A minibinder against a Planctomycetia thioesterase

An arginine stands at one end of this site, a long, positively charged side chain on a helical surface otherwise made mostly of small or oily residues. Beside that surface run an exposed strand and a histidine-rich stretch. The target is a thioesterase from Planctomycetia, and the binder has 94 residues. All structures and binding outcomes here are computed estimates, and none has been measured.

Target sequence: MGFEVQPGGVGEAHIELKCGSHLHNPMHRVHGGAIAALADAAMGIAFGRTLLDDEDFSTIEMKVNFLRPVKDGVITAEAKVLERGLRIGFVECTIRNARGKRVATGSCTCTVISN

Starting binder: SRSFSAFLLSIILRLLVALAFGFGGEKDLEKFASRAKSVFPDATIKLEKLSDNEYKFTIEFPDFEAEIYYNRNKNEIRMTSDDFEIILRLDRSE

Predicted starting complex, target first:
Amino acid sequence: MGFEVQPGGVGEAHIELKCGSHLHNPMHRVHGGAIAALADAAMGIAFGRTLLDDEDFSTIEMKVNFLRPVKDGVITAEAKVLERGLRIGFVECTIRNARGKRVATGSCTCTVISN
Amino acid sequence: SRSFSAFLLSIILRLLVALAFGFGGEKDLEKFASRAKSVFPDATIKLEKLSDNEYKFTIEFPDFEAEIYYNRNKNEIRMTSDDFEIILRLDRSE
């Protein structure tokens, strides 16, 4: 494998989730828990891609802001590691609907665990 | 159905995280199975090679089944079940 260094693959994640009625709360909107879980997964993948083979990580803090309700359709999470220090990382995530509107944002702080 | 919850989705998405770290090449498939089994000790996991560039994993729980397709040409993992579809892109340089 003769790859040149690629800035776009490491520290980033893109997840699409097709939402249906099984994810709805009683008011026929996608549960905030499902949106938060999507953000958590996207940020975890983004940060995990920065780890060395002998490293692991743990999320020590996460915040999600819910900006717009979601009824149906595809939502897309984009996460990016903003800082990756020796022991501490910071990750952000934006979730958009099919019309490109921001439905949620997230951020987290991760700690690197050396094995 | 109302039985599929945010908690179950969270568990499934954590499996997707484990899979993303396992999809470096064919030699990492055993690491994938080990990680998935550690996350879901009660799950049955089956791996099939569909072609030179596509793999299928089936994960069965007592009340739930998901199919996971890895496409090497697209650098993409697609997870499907009756109630949802998740697409993870592994490489964004294109």
């Amino acid at each position: 494998m003769g790859f040149e260094v690629q800035p776009g693959g490491v520290g980033e994640a893109h997840i699409e989730l097709k939402c249906g009625s099984h994810l709805h709360n009683p008011m026929h909107r996608v549960h905030g828990g499902a949106i938060a879980a999507l953000a958590d997964a996207a940020m975890g993948i983004a940060f995990g891609r920065t780890l060395l083979d002998d490293e692991d990580f743990s999320t020590i803090e996460m915040k999600v802001n819910f900006l717009r309700p979601v009824k149906d359709g595809v939502i897309t999470a984009e996460a990016k590691v903003l800082e990756r220090g020796l022991r501490i990382g910071f990750v952000e995530c934006t979730i958009r609907n099919a019309r490109g509107k921001r439905v949620a944002t997230g951020s987290c702080t991760c700690t690197v665990i050396s094995n | 159905s109302r039985s599929f919850s945010a908690f179950l989705l969270s568990i499934i998405l954590r499996l997707l995280v484990a899979l993303a770290f396992g999809f470096g090449g064919e030699k990492d498939l055993e690491k994938f199975a080990s990680r998935a089994k550690s996350v879901f000790p009660d799950a049955t996991i089956k791996l099939e090679k569909l072609s030179d560039n596509e793999y299928k994993f089936t994960i069965e729980f007592p009340d739930f089944e998901a199919e996971i397709y890895y496409n090497r040409n697209k650098n993409e993992i697609r997870m499907t079940s009756d109630d949802f579809e998740i697409i993870l892109r592994l490489d964004r340089s294109e």

In the starting model, the binder's first helix lies across target A34, A37, A41 and I45, while its fifth strand pairs with the target strand from H14 to K18. That arginine is target R49. Every mutation is in the binder, and each mutant is made from and compared with the reference, the best design so far.

Q: Binder I87 pairs its backbone with target E16, L88 rests against target I15 and I45, and R92 against target H14. Can a mutant with I87->R, L88->F and R92->G out-bind the reference?

A: No, it is predicted to fall far short, and no reliable bound structure emerges. Phenylalanine may crowd the space beside the paired strands, but any of the three could be responsible.

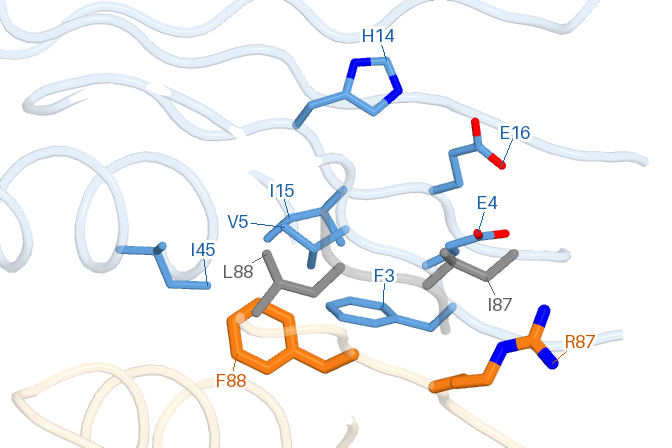
L88->F and I87->R near target H14, I15, E16 and I45, with old side chains gray, new ones orange and target residues blue. Only one of the repeated predictions is pictured each time, with dashes for its possible hydrogen bonds; some don't hold up in repeat predictions, and the text doesn't count them.

Q: Binder I12, in the first helix, has no lasting target contact. Could I12->A boost affinity?

A: Yes, a large gain is predicted, and this mutant becomes the reference. A12 makes no lasting contact either, but the binder shifts. Its L13 gains target L38 and its L16 gains target I15, while D83 leaves target H22. The strand pairing slides by two residues, so binder E85, I87, R89 and D91 now face target G20, K18, E16 and H14. A smaller side chain may let the helix and strand settle into a better fit.

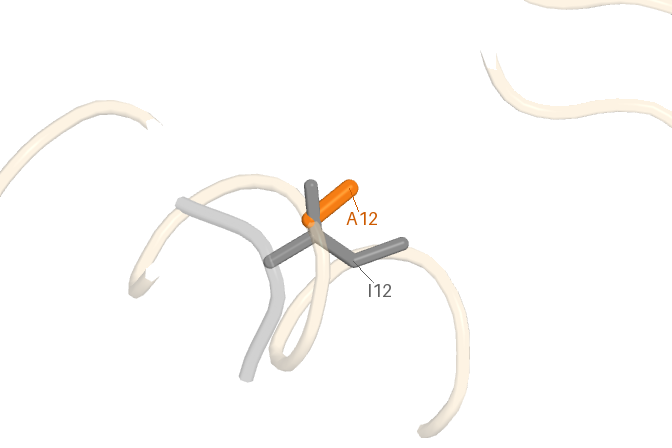
I12->A, with no target residue close enough to draw.

Q: Binder F84 leans on target P26, and L90 on target I45. What is the expected effect of F84->Y with L90->F?

A: Much weaker binding is expected. Y84 meets target H22 instead, and F90 only grazes target H14 and I15, although binder D91 gains a backbone hydrogen bond to target R49. Both larger side chains give up a nonpolar partner, which may explain the decline.

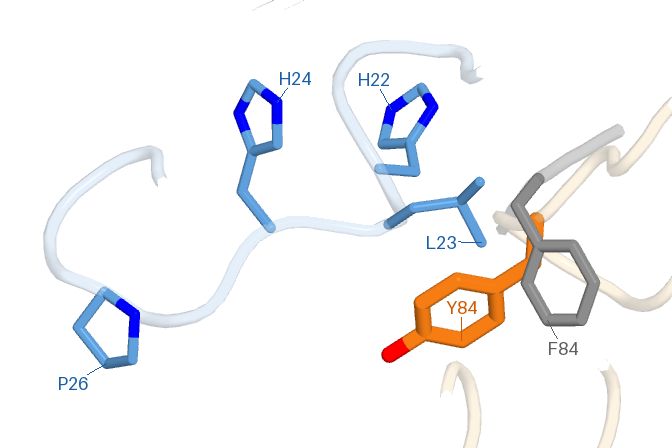
F84->Y beside target H22, L23, H24 and P26.

Q: Binder D91 lies against target H14, and their backbones hydrogen-bond. If we introduce D91->K, should we expect improvement?

A: No, expect a steep decline. K91 loses H14 and merely brushes target R49. The binder moves, and although its L16 gains target I45, F21 loses target I45 and R49, and E85 loses its bond to target G20. A positive charge probably suits the neighbourhood of R49 less well than an acid does.

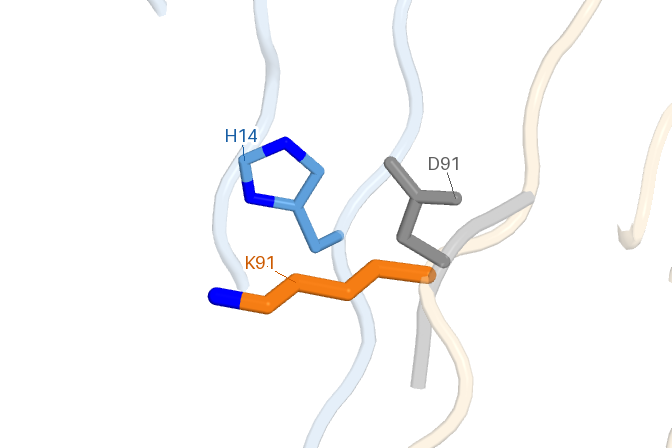
D91->K beside target H14.

Q: Binder F21 covers target I45, G48 and R49, and D91 pairs with target H14. Would F21->L with D91->V tighten or loosen the grip?

A: Loosen it, the prediction says. The binder shifts, yet L21 keeps all three partners, and V91 keeps H14 and adds target E16. These contacts do not explain the decline, though losing the acid may contribute.

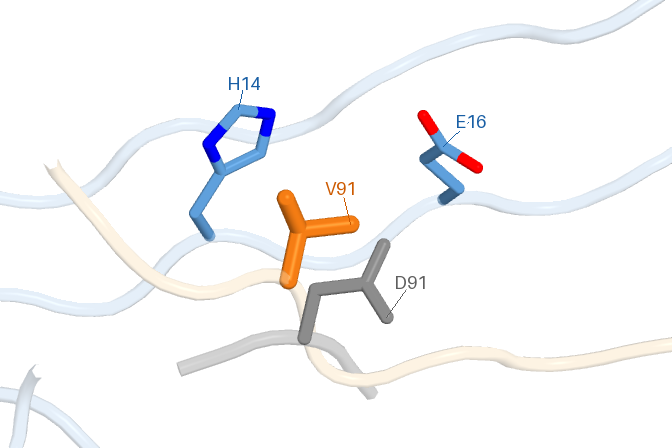
D91->V beside target H14 and E16.

Q: Binder E85 pairs with target G20. R89 forms backbone and salt-bridge links with target E16, but sits near the like charge of target K18. Can a mutant with E85->S and R89->L out-bind the reference?

A: No, it is predicted to do far worse, with no dependable pose. Leucine removes a possible repulsion but also the salt bridge, perhaps a poor trade. The serine's share is unknown.

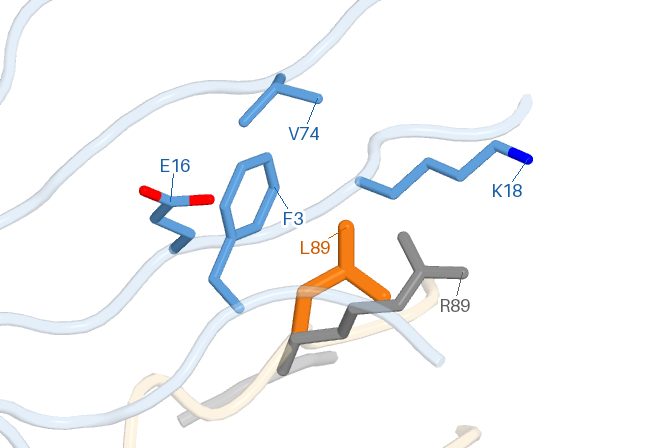
R89->L near target E16 and K18.

Q: Binder A20 touches target I45, and E85 lies along target G20, backbone bonded to backbone. Could A20->G with E85->D boost affinity?

A: No, predicted binding drops sharply. G20 of the binder only skims target I45 and R49, and D85 skims target H22. The binder shifts, and its I87 unpairs from target K18. Glycine tends to weaken helices and aspartate is a poor strand former, so both parts of the interface may suffer.

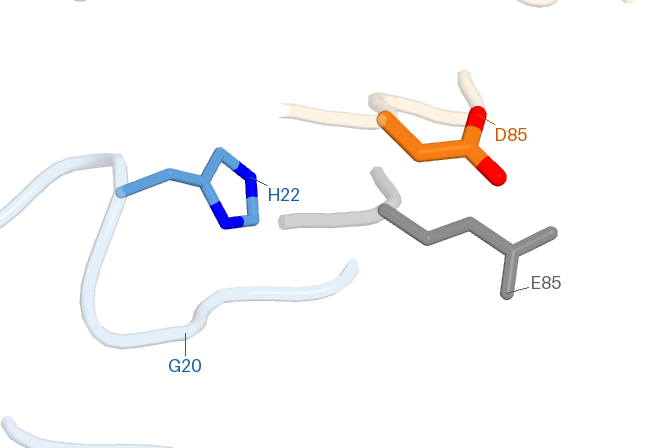
E85->D near target G20 and H22.

Q: Binder A6 just reaches target A34, V17 rests on target A41 and I45, and S93 has no regular partner. What is the expected effect of A6->L, V17->S and S93->K?

A: Binding is expected to improve, and all three mutations enter the reference. L6 lies against target H31 and A34, while S17 grazes target I45 and K93 grazes target E4 and H14. In the shifted pose, binder F84 and I86 gain target H22, L9 loses target L17, and E85 loses its bond to target G20. Leucine plausibly fills space that alanine leaves empty, though its effect is not isolated.

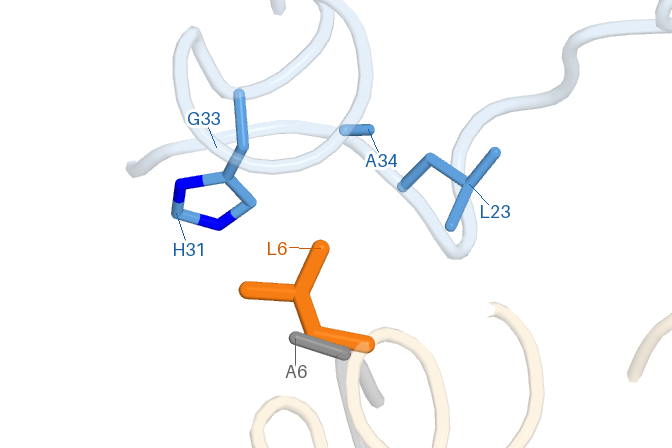
A6->L near target L23, H31, G33 and A34, with the old binder laid onto the new pose.

Q: Binder F21 covers target I45, G48 and R49, L90 lightly touches target H14, I15, I45 and R49, and F23 and S51 have no lasting contacts. If we introduce F21->M, F23->D, S51->G and L90->V, should we expect improvement?

A: Yes, improvement is expected, and all four carry forward. M21 keeps I45 and G48, V90 keeps the same light contacts, and D23 and G51 gain none. Binder R2, L6 and L9 gain target H31, G33 and L17 respectively, while I86 loses target H22. The helix may be better seated, but no single mutation can take the credit.

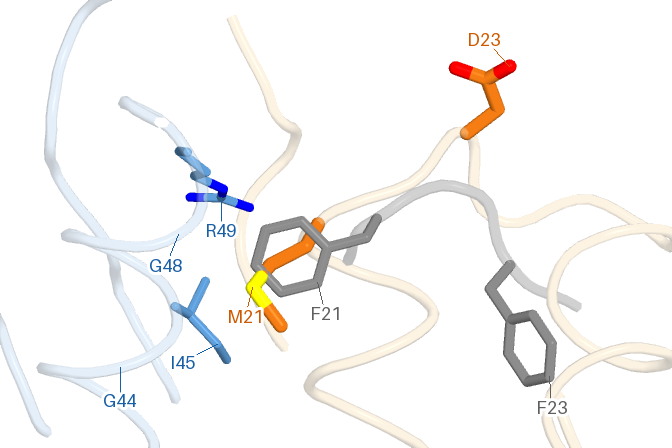
F21->M and F23->D, with target G44, I45, G48 and R49.

Q: Binder L13 sits among target A37, L38 and A41, M21 covers target I45 and G48, and E85 again pairs with target G20. Would L13->M, M21->F and E85->A tighten or loosen the grip?

A: Loosen it greatly, by prediction, leaving no credible complex. Earlier references tolerate F21, so suspicion falls more on losing the leucine's fit or the glutamate.

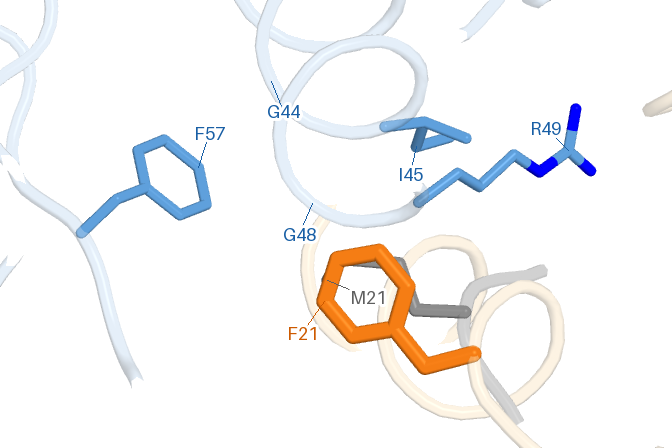
M21->F near target G44, I45, G48, R49 and F57.

Q: Binder L6 touches target G33 and A34, S17 target I45, and L88 target L17. D91 now contacts target A13, hydrogen-bonds with target H14 and R49, and forms a salt bridge with R49. Can a mutant with L6->H, S17->D, L88->F and D91->S out-bind the reference?

A: No, it falls far short in the prediction and finds no trustworthy pose. Plausible causes include polar groups on a nonpolar surface, extra bulk at 88 and the removal of the salt bridge.

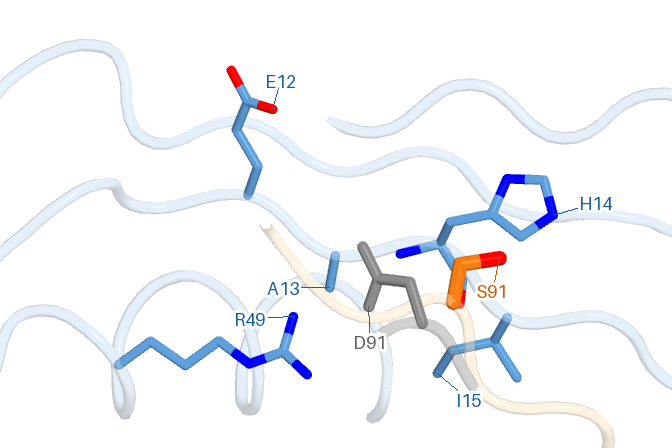
D91->S near target A13, H14 and R49, with the mutant laid onto the earlier design's pose.

Q: Binder E85 pairs with target G20, R89 has its backbone bond and salt bridge with target E16, and R92 brushes target R49. Could E85->R, R89->V and R92->Q boost affinity?

A: No, a large loss is predicted, and the bound position becomes uncertain. Valine suits strands but cannot form the salt bridge. The charge reversal at 85 may matter too.

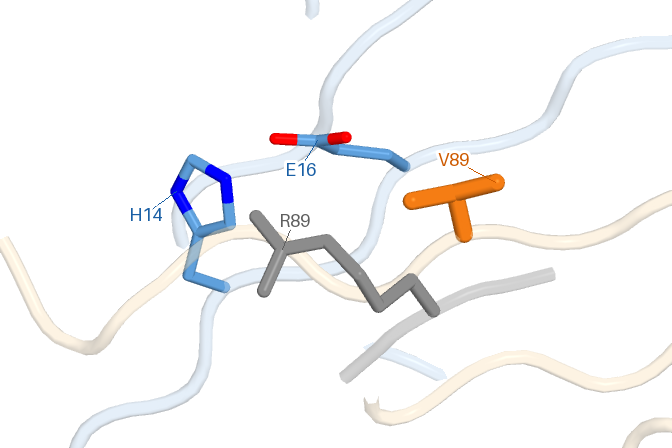
R89->V near target H14 and E16, with the mutant laid onto the earlier design's pose.

Q: Binder S5 grazes target H22 and L23, S81 has no lasting contact, and L88 rests on target L17. What is the expected effect of S5->A, S81->G and L88->V?

A: Binding is expected to diminish greatly. A5 keeps the light contacts and G81 makes none, but V88 only skims target I15, E16 and L17. Binder L16, M21 and E85 lose their links to target I15, I45 and G20. Valine may be too short, and glycine may loosen the binder's own sheet.

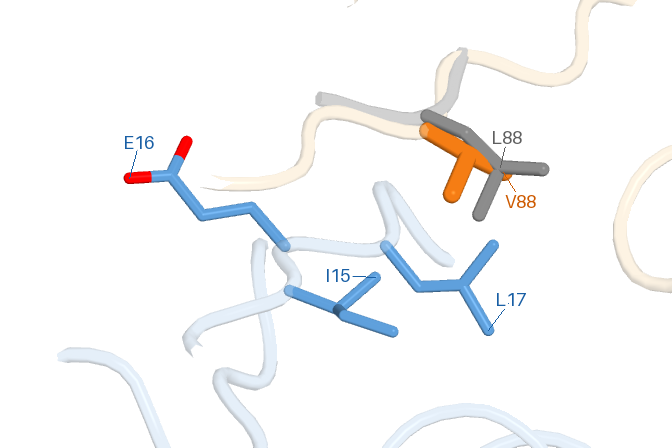
L88->V beside target I15, E16 and L17.

Q: Binder E85 pairs with target G20, and K93 now lies against target R49. If we introduce E85->Q and K93->E, should we expect improvement?

A: No, expect a decline. Q85 trades G20 for a backbone hydrogen bond to target H22, and E93 touches R49 without forming a salt bridge. Binder R2, L6 and L9 lose target H31, G33 and L17, so the cost may lie in how the helix sits.

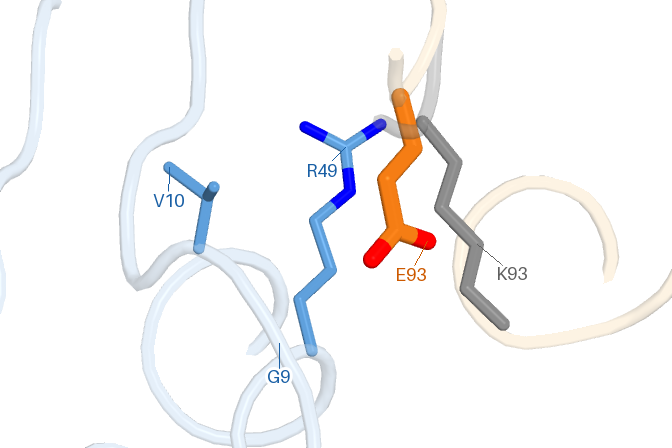
K93->E near target G9, V10 and R49.

Q: Binder R2 touches target H24, N25 and H31 and hydrogen-bonds to the H24 backbone, while A18 has no regular partner. Would R2->P with A18->I tighten or loosen the grip?

A: Tighten it, by prediction, and the pair joins the reference. P2 only brushes target H31, I18 makes no lasting contact, and binder L9 loses target L17. The contacts do not explain the gain. Proline is often comfortable at the start of a helix, so the benefit may lie within the binder.

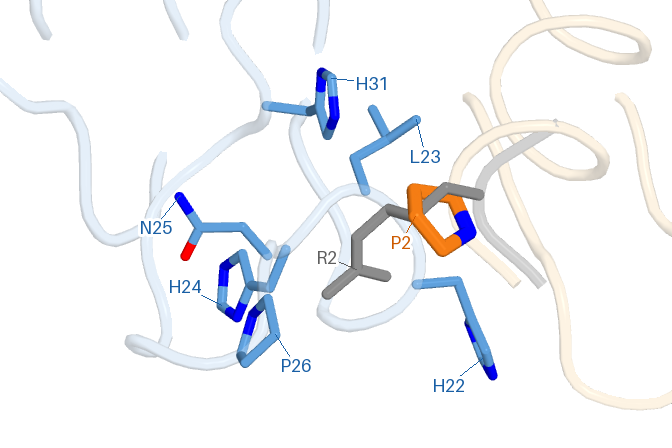
R2->P near target H24, N25, P26 and H31.

Q: Binder S5 now touches target H22 and hydrogen-bonds to its backbone, while G22 and K56 of the binder have no lasting contacts. Can a mutant with S5->A, G22->A and K56->Y out-bind the reference?

A: No, it is predicted to fall short. A5 only grazes target H22 and L23, and the other two gain no partners. The missing hydroxyl is a plausible cause, though effects on the binder's fold remain possible.

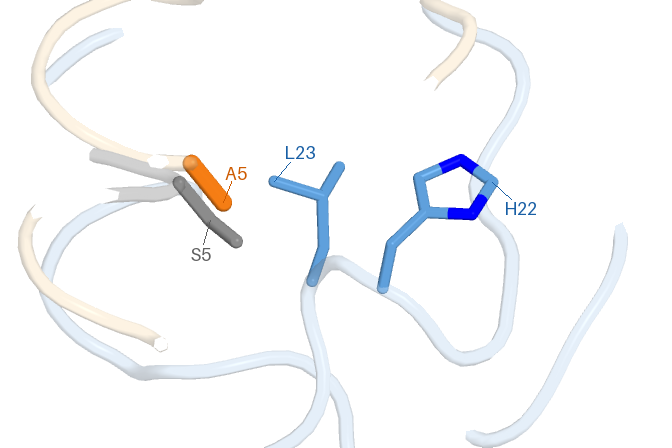
S5->A beside target H22 and L23.

Q: Binder L88 rests on target L17. Could L88->V alone boost affinity?

A: No, predicted binding weakens. V88 still touches L17, but with one carbon fewer it probably fills the space less well. This isolates a cost for valine and suggests it contributes to the larger loss seen alongside S5->A and S81->G.

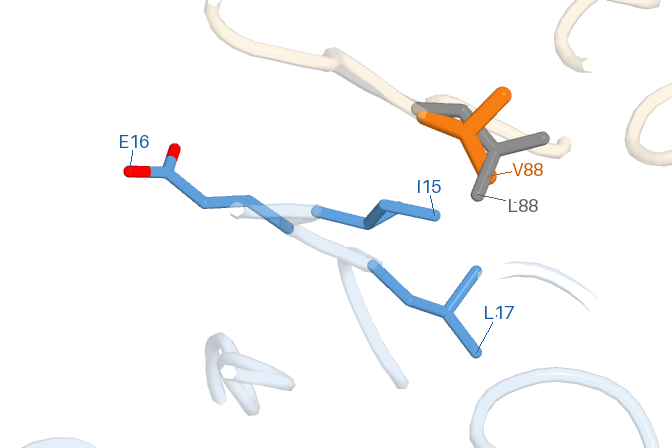
L88->V with target I15, E16 and L17.

Q: Binder E54 has no regular partner, and R92 brushes target R49. What is the expected effect of E54->L with R92->P?

A: Binding is expected to diminish. L54 gains no contact, and P92 settles against target H14 and E16. Neighbouring D91 loses its packing against target A13 and H14 and its backbone bond to target R49. Proline's rigid ring may bend the loop and displace the aspartate.

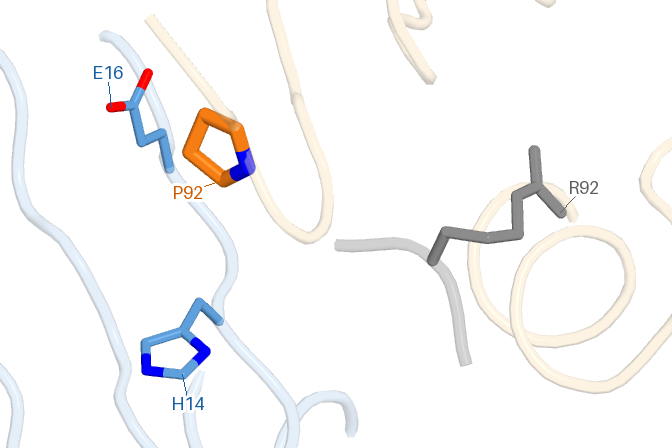
R92->P near target H14 and E16, with the old binder laid onto the new pose.

The best design overall carries R2->P, A6->L, I12->A, V17->S, A18->I, F21->M, F23->D, S51->G, L90->V and S93->K. It is predicted to bind far better than the starting binder, and its interface is modelled with confidence.

Final binder: SPSFSLFLLSIALRLLSILAMGDGGEKDLEKFASRAKSVFPDATIKLEKLGDNEYKFTIEFPDFEAEIYYNRNKNEIRMTSDDFEIILRVDRKE

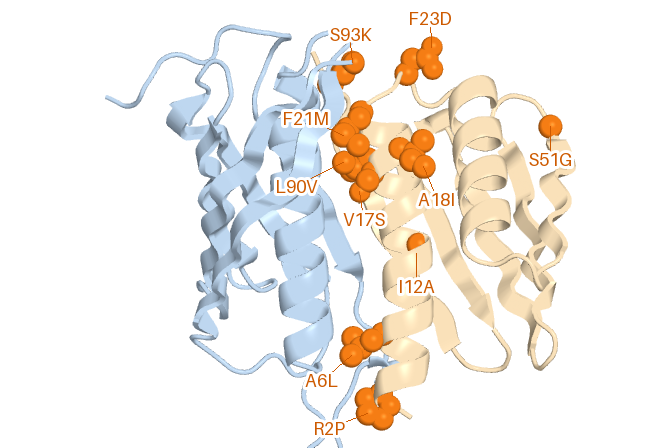
The final complex, with the target pale blue, the binder pale orange and side chains that differ from the start as orange spheres.

What does this target want from a binder? The predictions favor a mostly nonpolar helix face. Binder L6, L9 and L13 cover the target surface around G33, A34, A37, L38 and A41, L16 meets target I15, and small S17 and A20 join M21 around target I45. They also favor alanine over isoleucine at binder position 12, a large effect from a residue with no lasting target contact.

Alongside the helix, the predictions favor a strand pairing binder I87, R89 and D91 with target K18, E16 and H14. Leucine suits position 88, against target L17, while a positive side chain at 89 complements target E16 and an acid at 91 complements target R49. At the other end, the hydroxyl of binder S5, the backbone of D83 and the ring of F84 engage target H22.

The clearest things to avoid are lysine at 91 and valine at 88, each predicted to weaken binding on its own. Mutants that replace E85, R89 or R92, remove the hydroxyl at 5, or put phenylalanine at 88 or 90 also fare worse in the predictions, but always alongside other mutations, so those warnings are less certain.